Side-chain swaps in a nanobody against an antibiotic biosynthesis monooxygenase

Target, an antibiotic biosynthesis monooxygenase from Planctomycetaceae (possibly one domain of the protein): MIYVNVLLTVREAADVPEIRQLLQKQGELSRAEPGCLRFEVYQSKNDSKVFILNEHWESQTALDAHRLAEAYTTIYVPRVLPRVDRVPHPSGLVQ

Starting binder, a nanobody (VHH) of 113 residues: DVQLQASGGGSVQAGGSLRLSCVASQNISEMLVMGWYRQVPGSQRERVALIVGEKTKYAGSVEGRFTISRDNAKNSIYLQMNNLKPEDSAVYYCRAVYDRTYWGQGTQVTVSS

Predicted starting complex, target first:
């Protein structure tokens, strides 16, 4: 089980509506990928420029495949990443 | 910033082989995606090969002839190009995605009939 929590901060407020829409599409496509157990996108209520991606992958192989798949290669990398500051948090589950 | 240095291009006759190298200024294990693209004058850069961990993806036109690989200890990725054809002639660029997309300067590959 691979857990990743990603903090994305949109650099320009004017981009927030489009980034929100793109991340929604990314979530929809990612949830359909083999080995994706969870892909949820949250927008902070305290700062509308801040988004959190909560990702669960069954294996490192599944996560590696995700980075070659449609959502990542056609949406995230070319359209989202250029307009955000990204801070990834690979995580362990605390129970 | 990530700096990428591509090398290994050159001239070769059809059917020949070349190996391209790309050295990164940062640890490539931290990159989200790395790969090779190519461009002929007047066209957009086209994807040739991608690598993430042990997973690879190839353009259909090069599958079976080209192999992408990585060596984390040398901070490098490679493109082994076998059975080269004149249509493979292009400037080849390495690409890394980290916090954003970074490109190398390119290396010319010329394949003659």

The site on the target comprised the helical residues D64, A65, R67, L68, Y72 and T73, the loop residues V77 and L81, and R86 on a strand. Binder residues were numbered sequentially along the chain, not by an antibody scheme. All structures and binding outcomes were predicted from modelled interfaces, and none was measured. Each step made one swap in the reference, meaning the best design up to that point. The first reference was the starting binder, which could not be placed on the target with confidence.

Step 1. Were the binder to take on R95V in CDR3, the predicted result would be a loss of binding. The swap replaced a long, positively charged side chain with a short, branched hydrophobic one. Neither version had a reliable pose, so no contact could account for the difference. R95 was kept.

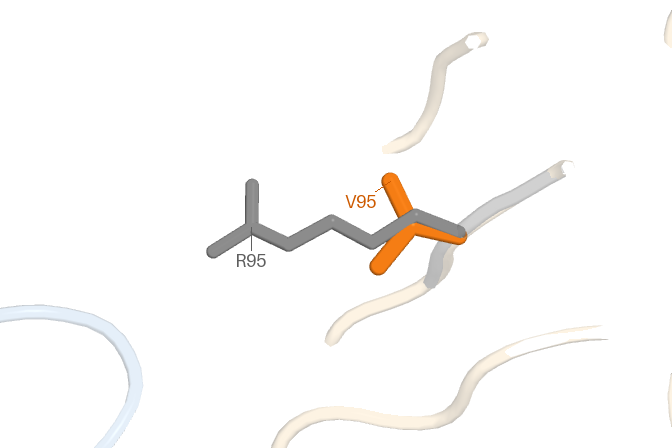
R95V, with the old binder laid onto the new pose, the old side chain gray and the new one orange; target residues, blue in the close-ups, are too distant to appear here. In every panel, a dashed line is a polar contact in that particular model; some don't hold up in repeat predictions, and the text doesn't count them.

Step 2. Our calculations indicated that L32I in CDR1 disfavored complex formation with the target. Isoleucine matches leucine in size and hydrophobicity but branches closer to the backbone. Shape may therefore have mattered, although with both poses uncertain this could not be traced to the interface. L32 stayed.

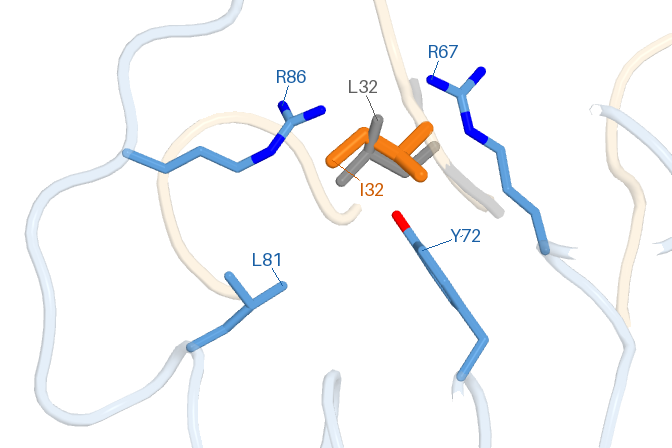
L32I with target residues R67, Y72, L81 and R86.

Step 3. Carrying Y98A in CDR3, the binder was expected to attach to the target more firmly. A confident pose now emerged, in which A98 only grazed the target's L81. So marginal a contact was unlikely to supply the gain itself. More plausibly, the bulky tyrosine had obstructed the approach or held the loop in an unsuitable shape. The Y98A design became the reference.

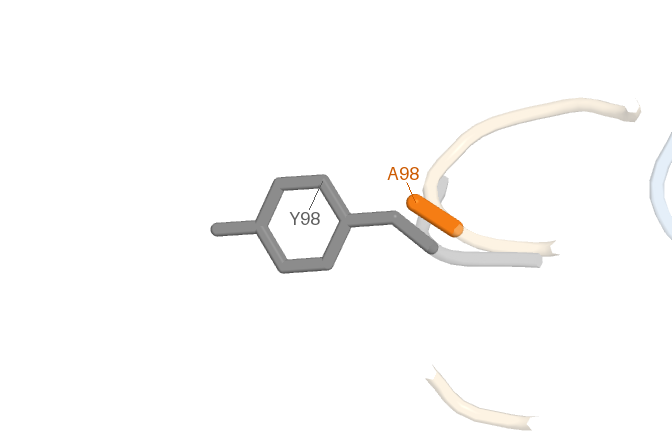
Y98A, with no target residue near enough to be drawn.

Step 4. K57N in CDR2 was a large predicted loss for binding. In the reference, K57 lay against the target's L68 and hydrogen-bonded to its backbone, whereas the variant had no dependable pose. Lysine offers a hydrocarbon stem for packing and an amine at its tip for hydrogen bonding. Asparagine can also donate a hydrogen bond, but was probably too short to do both jobs. The swap was dropped.

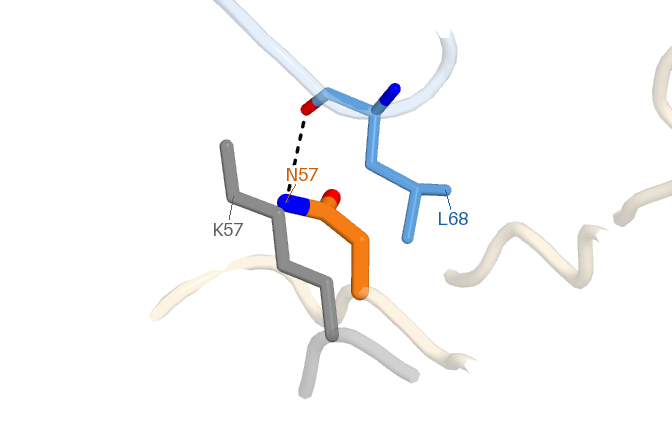
K57N with target residue L68.

Step 5. In the model, the L32S variant's binding fell far short of the reference. The binder's L32 had packed against the target's R86, and with serine the pose became uncertain. An arginine has a nonpolar stretch below its charged head on which leucine can rest, and a small, polar serine presumably covered too little of it. Together with step 2, this suggested that both the bulk and the shape of leucine counted. The reference was unchanged.

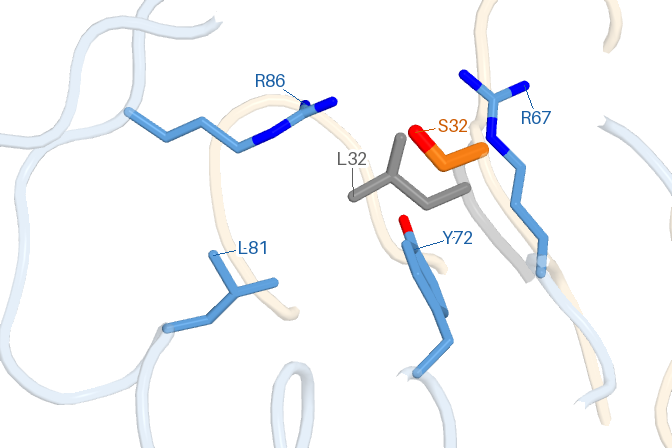
L32S with target residues R67, Y72, L81 and R86.

Step 6. According to the prediction, the variant with V97I in CDR3 bound the target far worse than the reference. V97 had made a hydrophobic contact with the target's V77, but the isoleucine version could not be placed reliably. The swap added only one methylene group, which suggested a close fit with little spare room. V97 was retained.

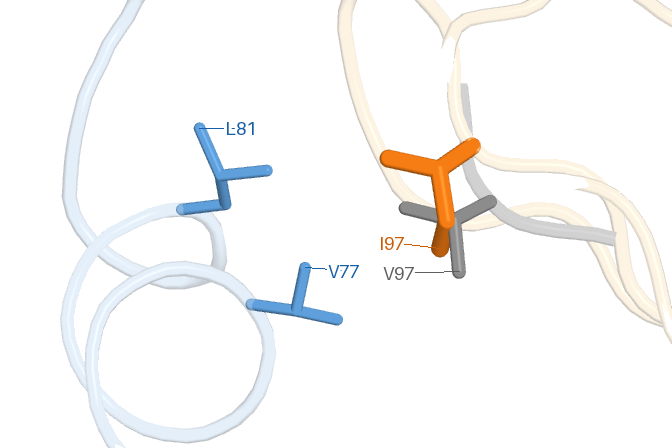
V97I with target residues V77 and L81.

Step 7. With K57F, the computed result was a large loss of binding. Lysine's packing and backbone hydrogen bond at the target's L68 again gave way to an uncertain pose. Phenylalanine has ample nonpolar surface, but its rigid ring has no hydrogen-bond donor. Since asparagine had also fared badly, the position seemed to need reach and a donor together. K57 remained.

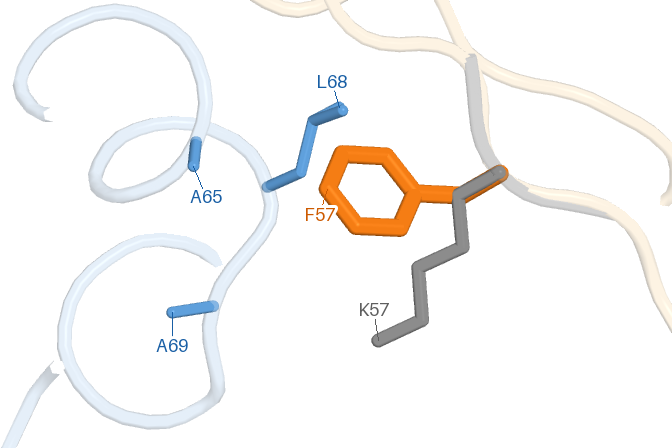
K57F, with the variant laid onto the earlier design's pose, beside target residues A65, L68 and A69.

Step 8. The calculations indicated that D99Y in CDR3 strongly disfavored complex formation. D99 had only brushed the target's L81, and the variant lacked a credible pose. That faint contact did not explain so large an effect. An aromatic ring may have crowded this end of the loop, as was suspected at position 98, or the aspartate may have helped to shape it. D99 was kept.

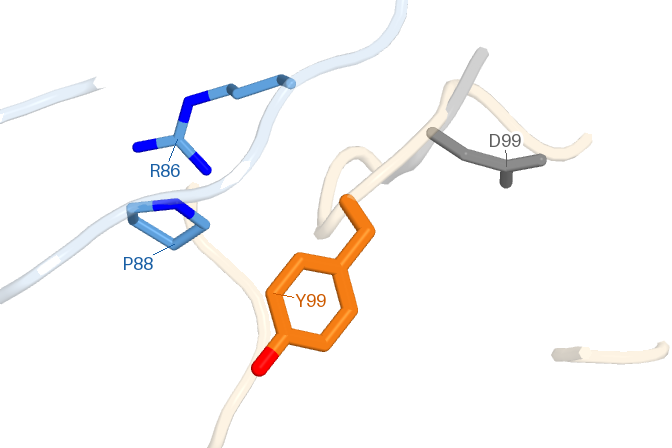
D99Y with target residues R86 and P88.

Step 9. Carrying G53S in CDR2, the binder was predicted to attach much less firmly. G53 had sat at the very edge of contact with the target's D64, and with serine no convincing placement was found. Glycine permits backbone angles that other residues adopt poorly and takes up almost no space. Either property could have mattered here. The swap was set aside.

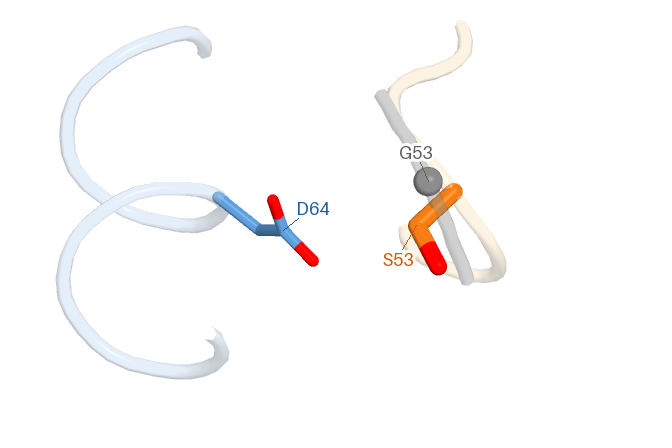
G53S with target residue D64.

Step 10. T56V in CDR2 was roughly binding-neutral in the model. Threonine and valine are similar in shape, and each made only glancing contact with the target's L68, so exchanging a hydroxyl for a methyl probably had little to act on. Next door, the binder's K55 lost its packing against the target's A65, with no evident net cost. The reference kept T56.

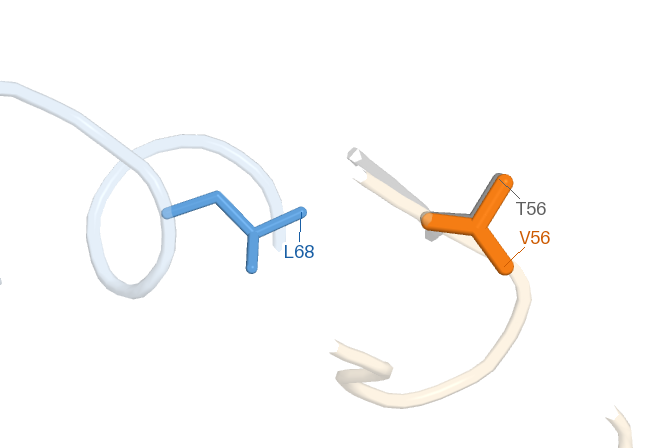
T56V with target residue L68.

Step 11. In predicted binding, the variant with V52A in CDR2 outperformed the reference. V52 had packed against the target's D64, R67 and L68, while A52 kept only L68. Elsewhere, however, the binder's V33 came to rest on the target's R67, and the backbone of the binder's E54 gained a hydrogen bond to D64. The smaller side chain apparently let the loops settle against the helix, so a residue that touched less gave a better interface overall. V52A was carried forward.

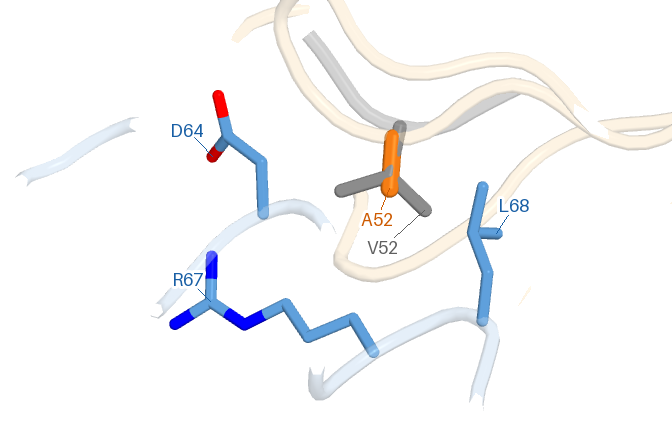
V52A with target residues D64, R67 and L68.

Step 12. According to the prediction, the variant with L50K in CDR2 bound worse than the reference. L50 had simply packed against the target's L68. K50 preserved that packing and added hydrogen bonds to the L68 backbone and to the target's T73, but the binder's K57 lost both its hydrogen bond and its packing at L68. The new lysine seemed to have displaced the existing one, perhaps helped by repulsion between their charges. L50 stayed.

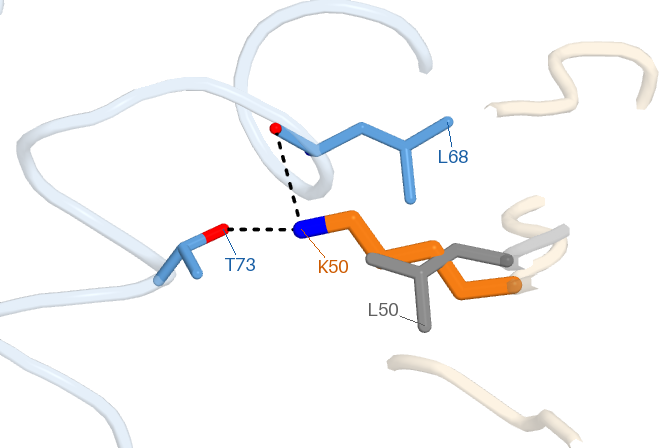
L50K with target residues L68 and T73.

Step 13. Were the binder to take on K55N in CDR2, a loss of binding would be expected. N55 packed against the target's D64 and A65, just as K55 had, but the backbone hydrogen bond from the binder's E54 to D64 disappeared. Asparagine may have shifted the local backbone enough to break that bond, without offering a new contact in return. The swap was not adopted.

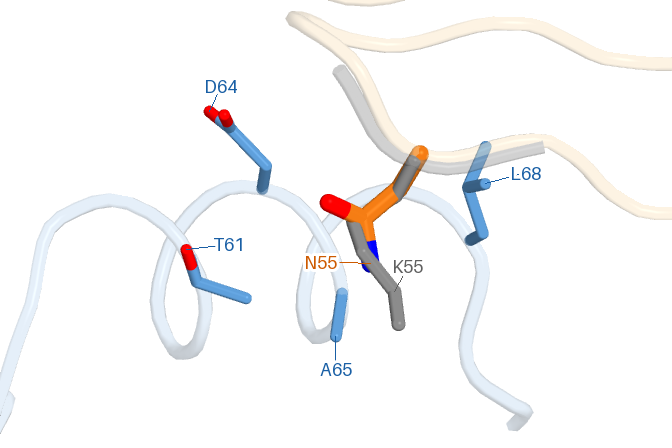
K55N with target residues T61, D64, A65 and L68.

Step 14. Our calculations indicated that K55A favored complex formation with the target. Where lysine had lain against the target's D64 and A65, alanine lay against D64 and L68. A positive charge near D64 was thus apparently dispensable. Unlike asparagine, the compact methyl group joined the hydrophobic packing around L68, a likely source of the gain. This design became the reference.

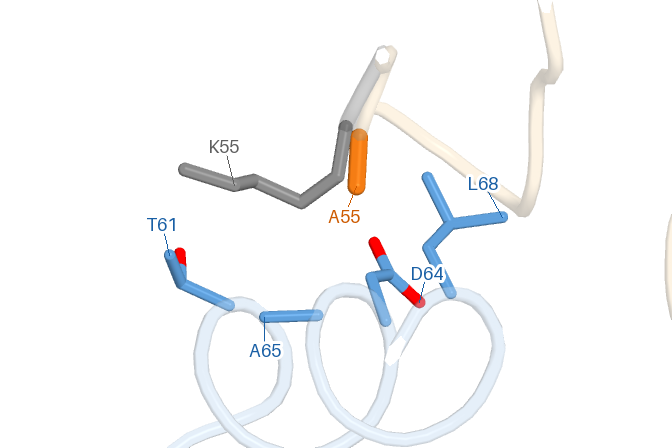
K55A with target residues T61, D64, A65 and L68.

Step 15. Carrying T101V in CDR3, the binder was computed to attach more firmly. Both threonine and valine only skimmed the target's V77, so the contacts did not explain the improvement. A methyl in place of a hydroxyl may have suited the nonpolar surroundings or steadied the loop. T101V was carried forward.

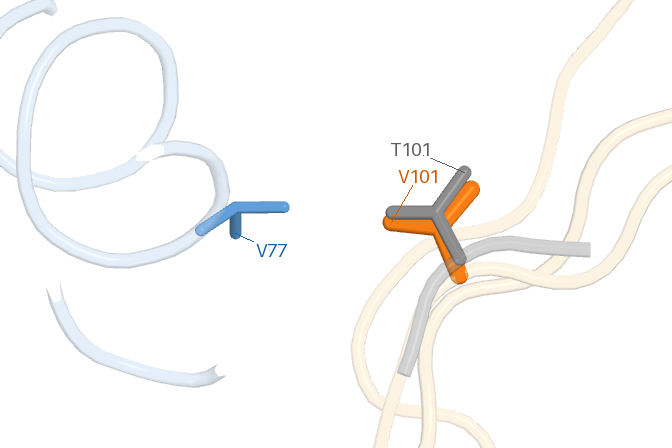
T101V with target residue V77.

Step 16. V97A in CDR3 was a predicted loss for binding. Alanine still packed against the target's V77, as valine had, but presumably buried less hydrophobic surface. With the larger isoleucine having fared far worse in step 6, valine appeared to be the size that fitted, and underfilling seemed less costly than overfilling. V97 was kept.

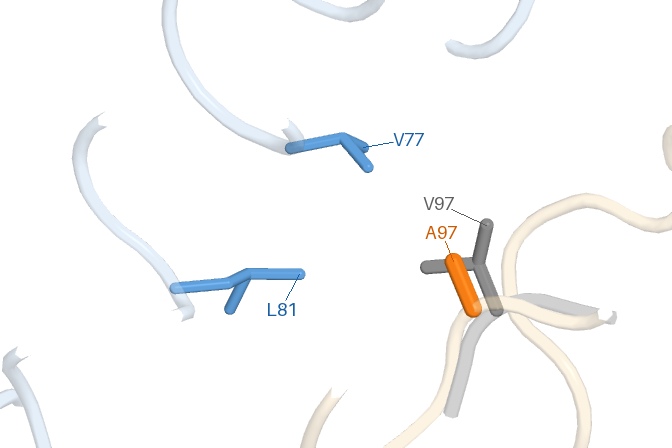
V97A with target residues V77 and L81.

Step 17. The L32R variant's modelled binding underperformed the reference by a wide margin. By this stage L32 packed against the target's Y72 as well as R86. R32 packed against R67 and R86 and hydrogen-bonded to Y72, but it brought its positive charge close to that of R86. Repulsion, along with the lost hydrophobic packing on Y72, probably outweighed the new bond. Like isoleucine and serine, arginine did not appear to reproduce leucine's nonpolar fit, and L32 remained.

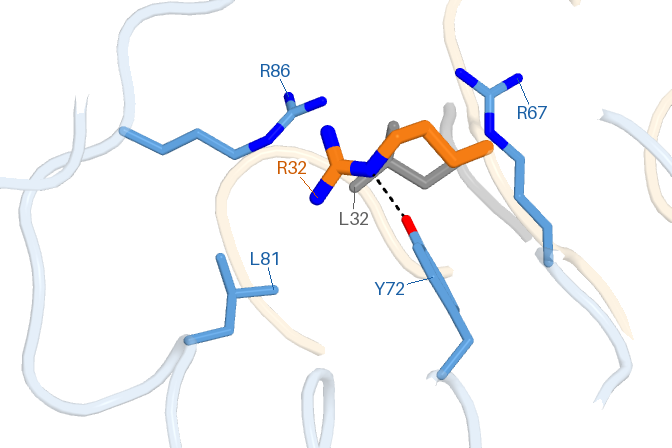
L32R with target residues R67, Y72, L81 and R86.

Step 18. According to the prediction, the variant with A55R in CDR2 bound worse than the reference. Arginine gave up alanine's contact with the target's L68 and packed against D64 and A65, as lysine and asparagine had. Farther away, the binder's L32 lost its packing on the target's Y72. A larger side chain here seemed to disturb the seating of the whole binder, and the acidic D64 nearby did not compensate. A55 was retained.

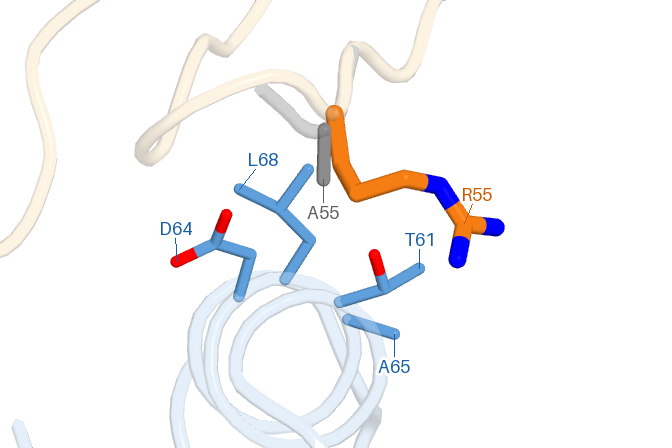
A55R with target residues T61, D64, A65 and L68.

The best design overall was the one reached at step 15, carrying V52A, K55A, Y98A and T101V. It had a confidently modelled interface and was predicted to bind far better than the starting binder.

Final binder: DVQLQASGGGSVQAGGSLRLSCVASQNISEMLVMGWYRQVPGSQRERVALIAGEATKYAGSVEGRFTISRDNAKNSIYLQMNNLKPEDSAVYYCRAVADRVYWGQGTQVTVSS

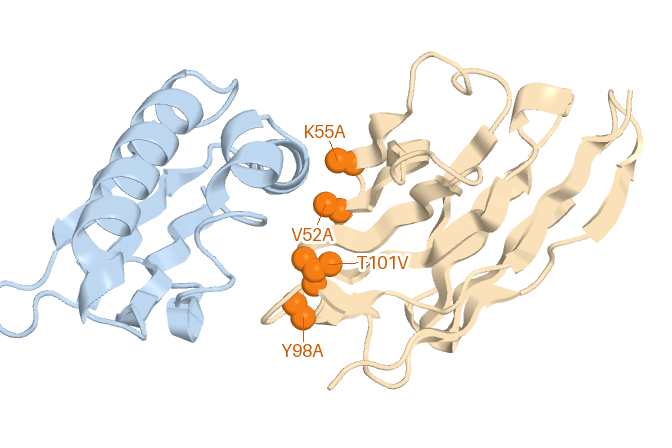
The whole final complex, with the target pale blue, the binder pale orange and the side chains that differ from the start shown as orange spheres.

For this target, the predictions favored a close, largely nonpolar fit centered on its L68. The binder's CDR2 surrounded that residue with leucine at 50, alanines at 52 and 55, and a lysine at 57 that both packed against it and hydrogen-bonded to its backbone. The target's D64 was met by A55 and by a hydrogen bond from the binder's E54 backbone, beside a glycine at 53. In CDR1, leucine at 32 covered the target's Y72 and R86, while valine at 33 rested on R67 and Y72. In CDR3, valine at 97 matched the target's V77. Alanine at 98 and valine at 101 were also preferred, though they made little direct contact.

The predictions disfavored extra bulk at binder positions 52, 53, 55 and 97, tyrosine at 98 or 99, a positive charge at 32 beside the target's R86, and a lysine at 50 competing with K57. They also disfavored trimming L32 or V97, and every replacement tried for K57 or R95. New side-chain hydrogen bonds did not pay when they cost existing packing, and most of the predicted gains came from smaller side chains that appeared to let the binder settle onto the target.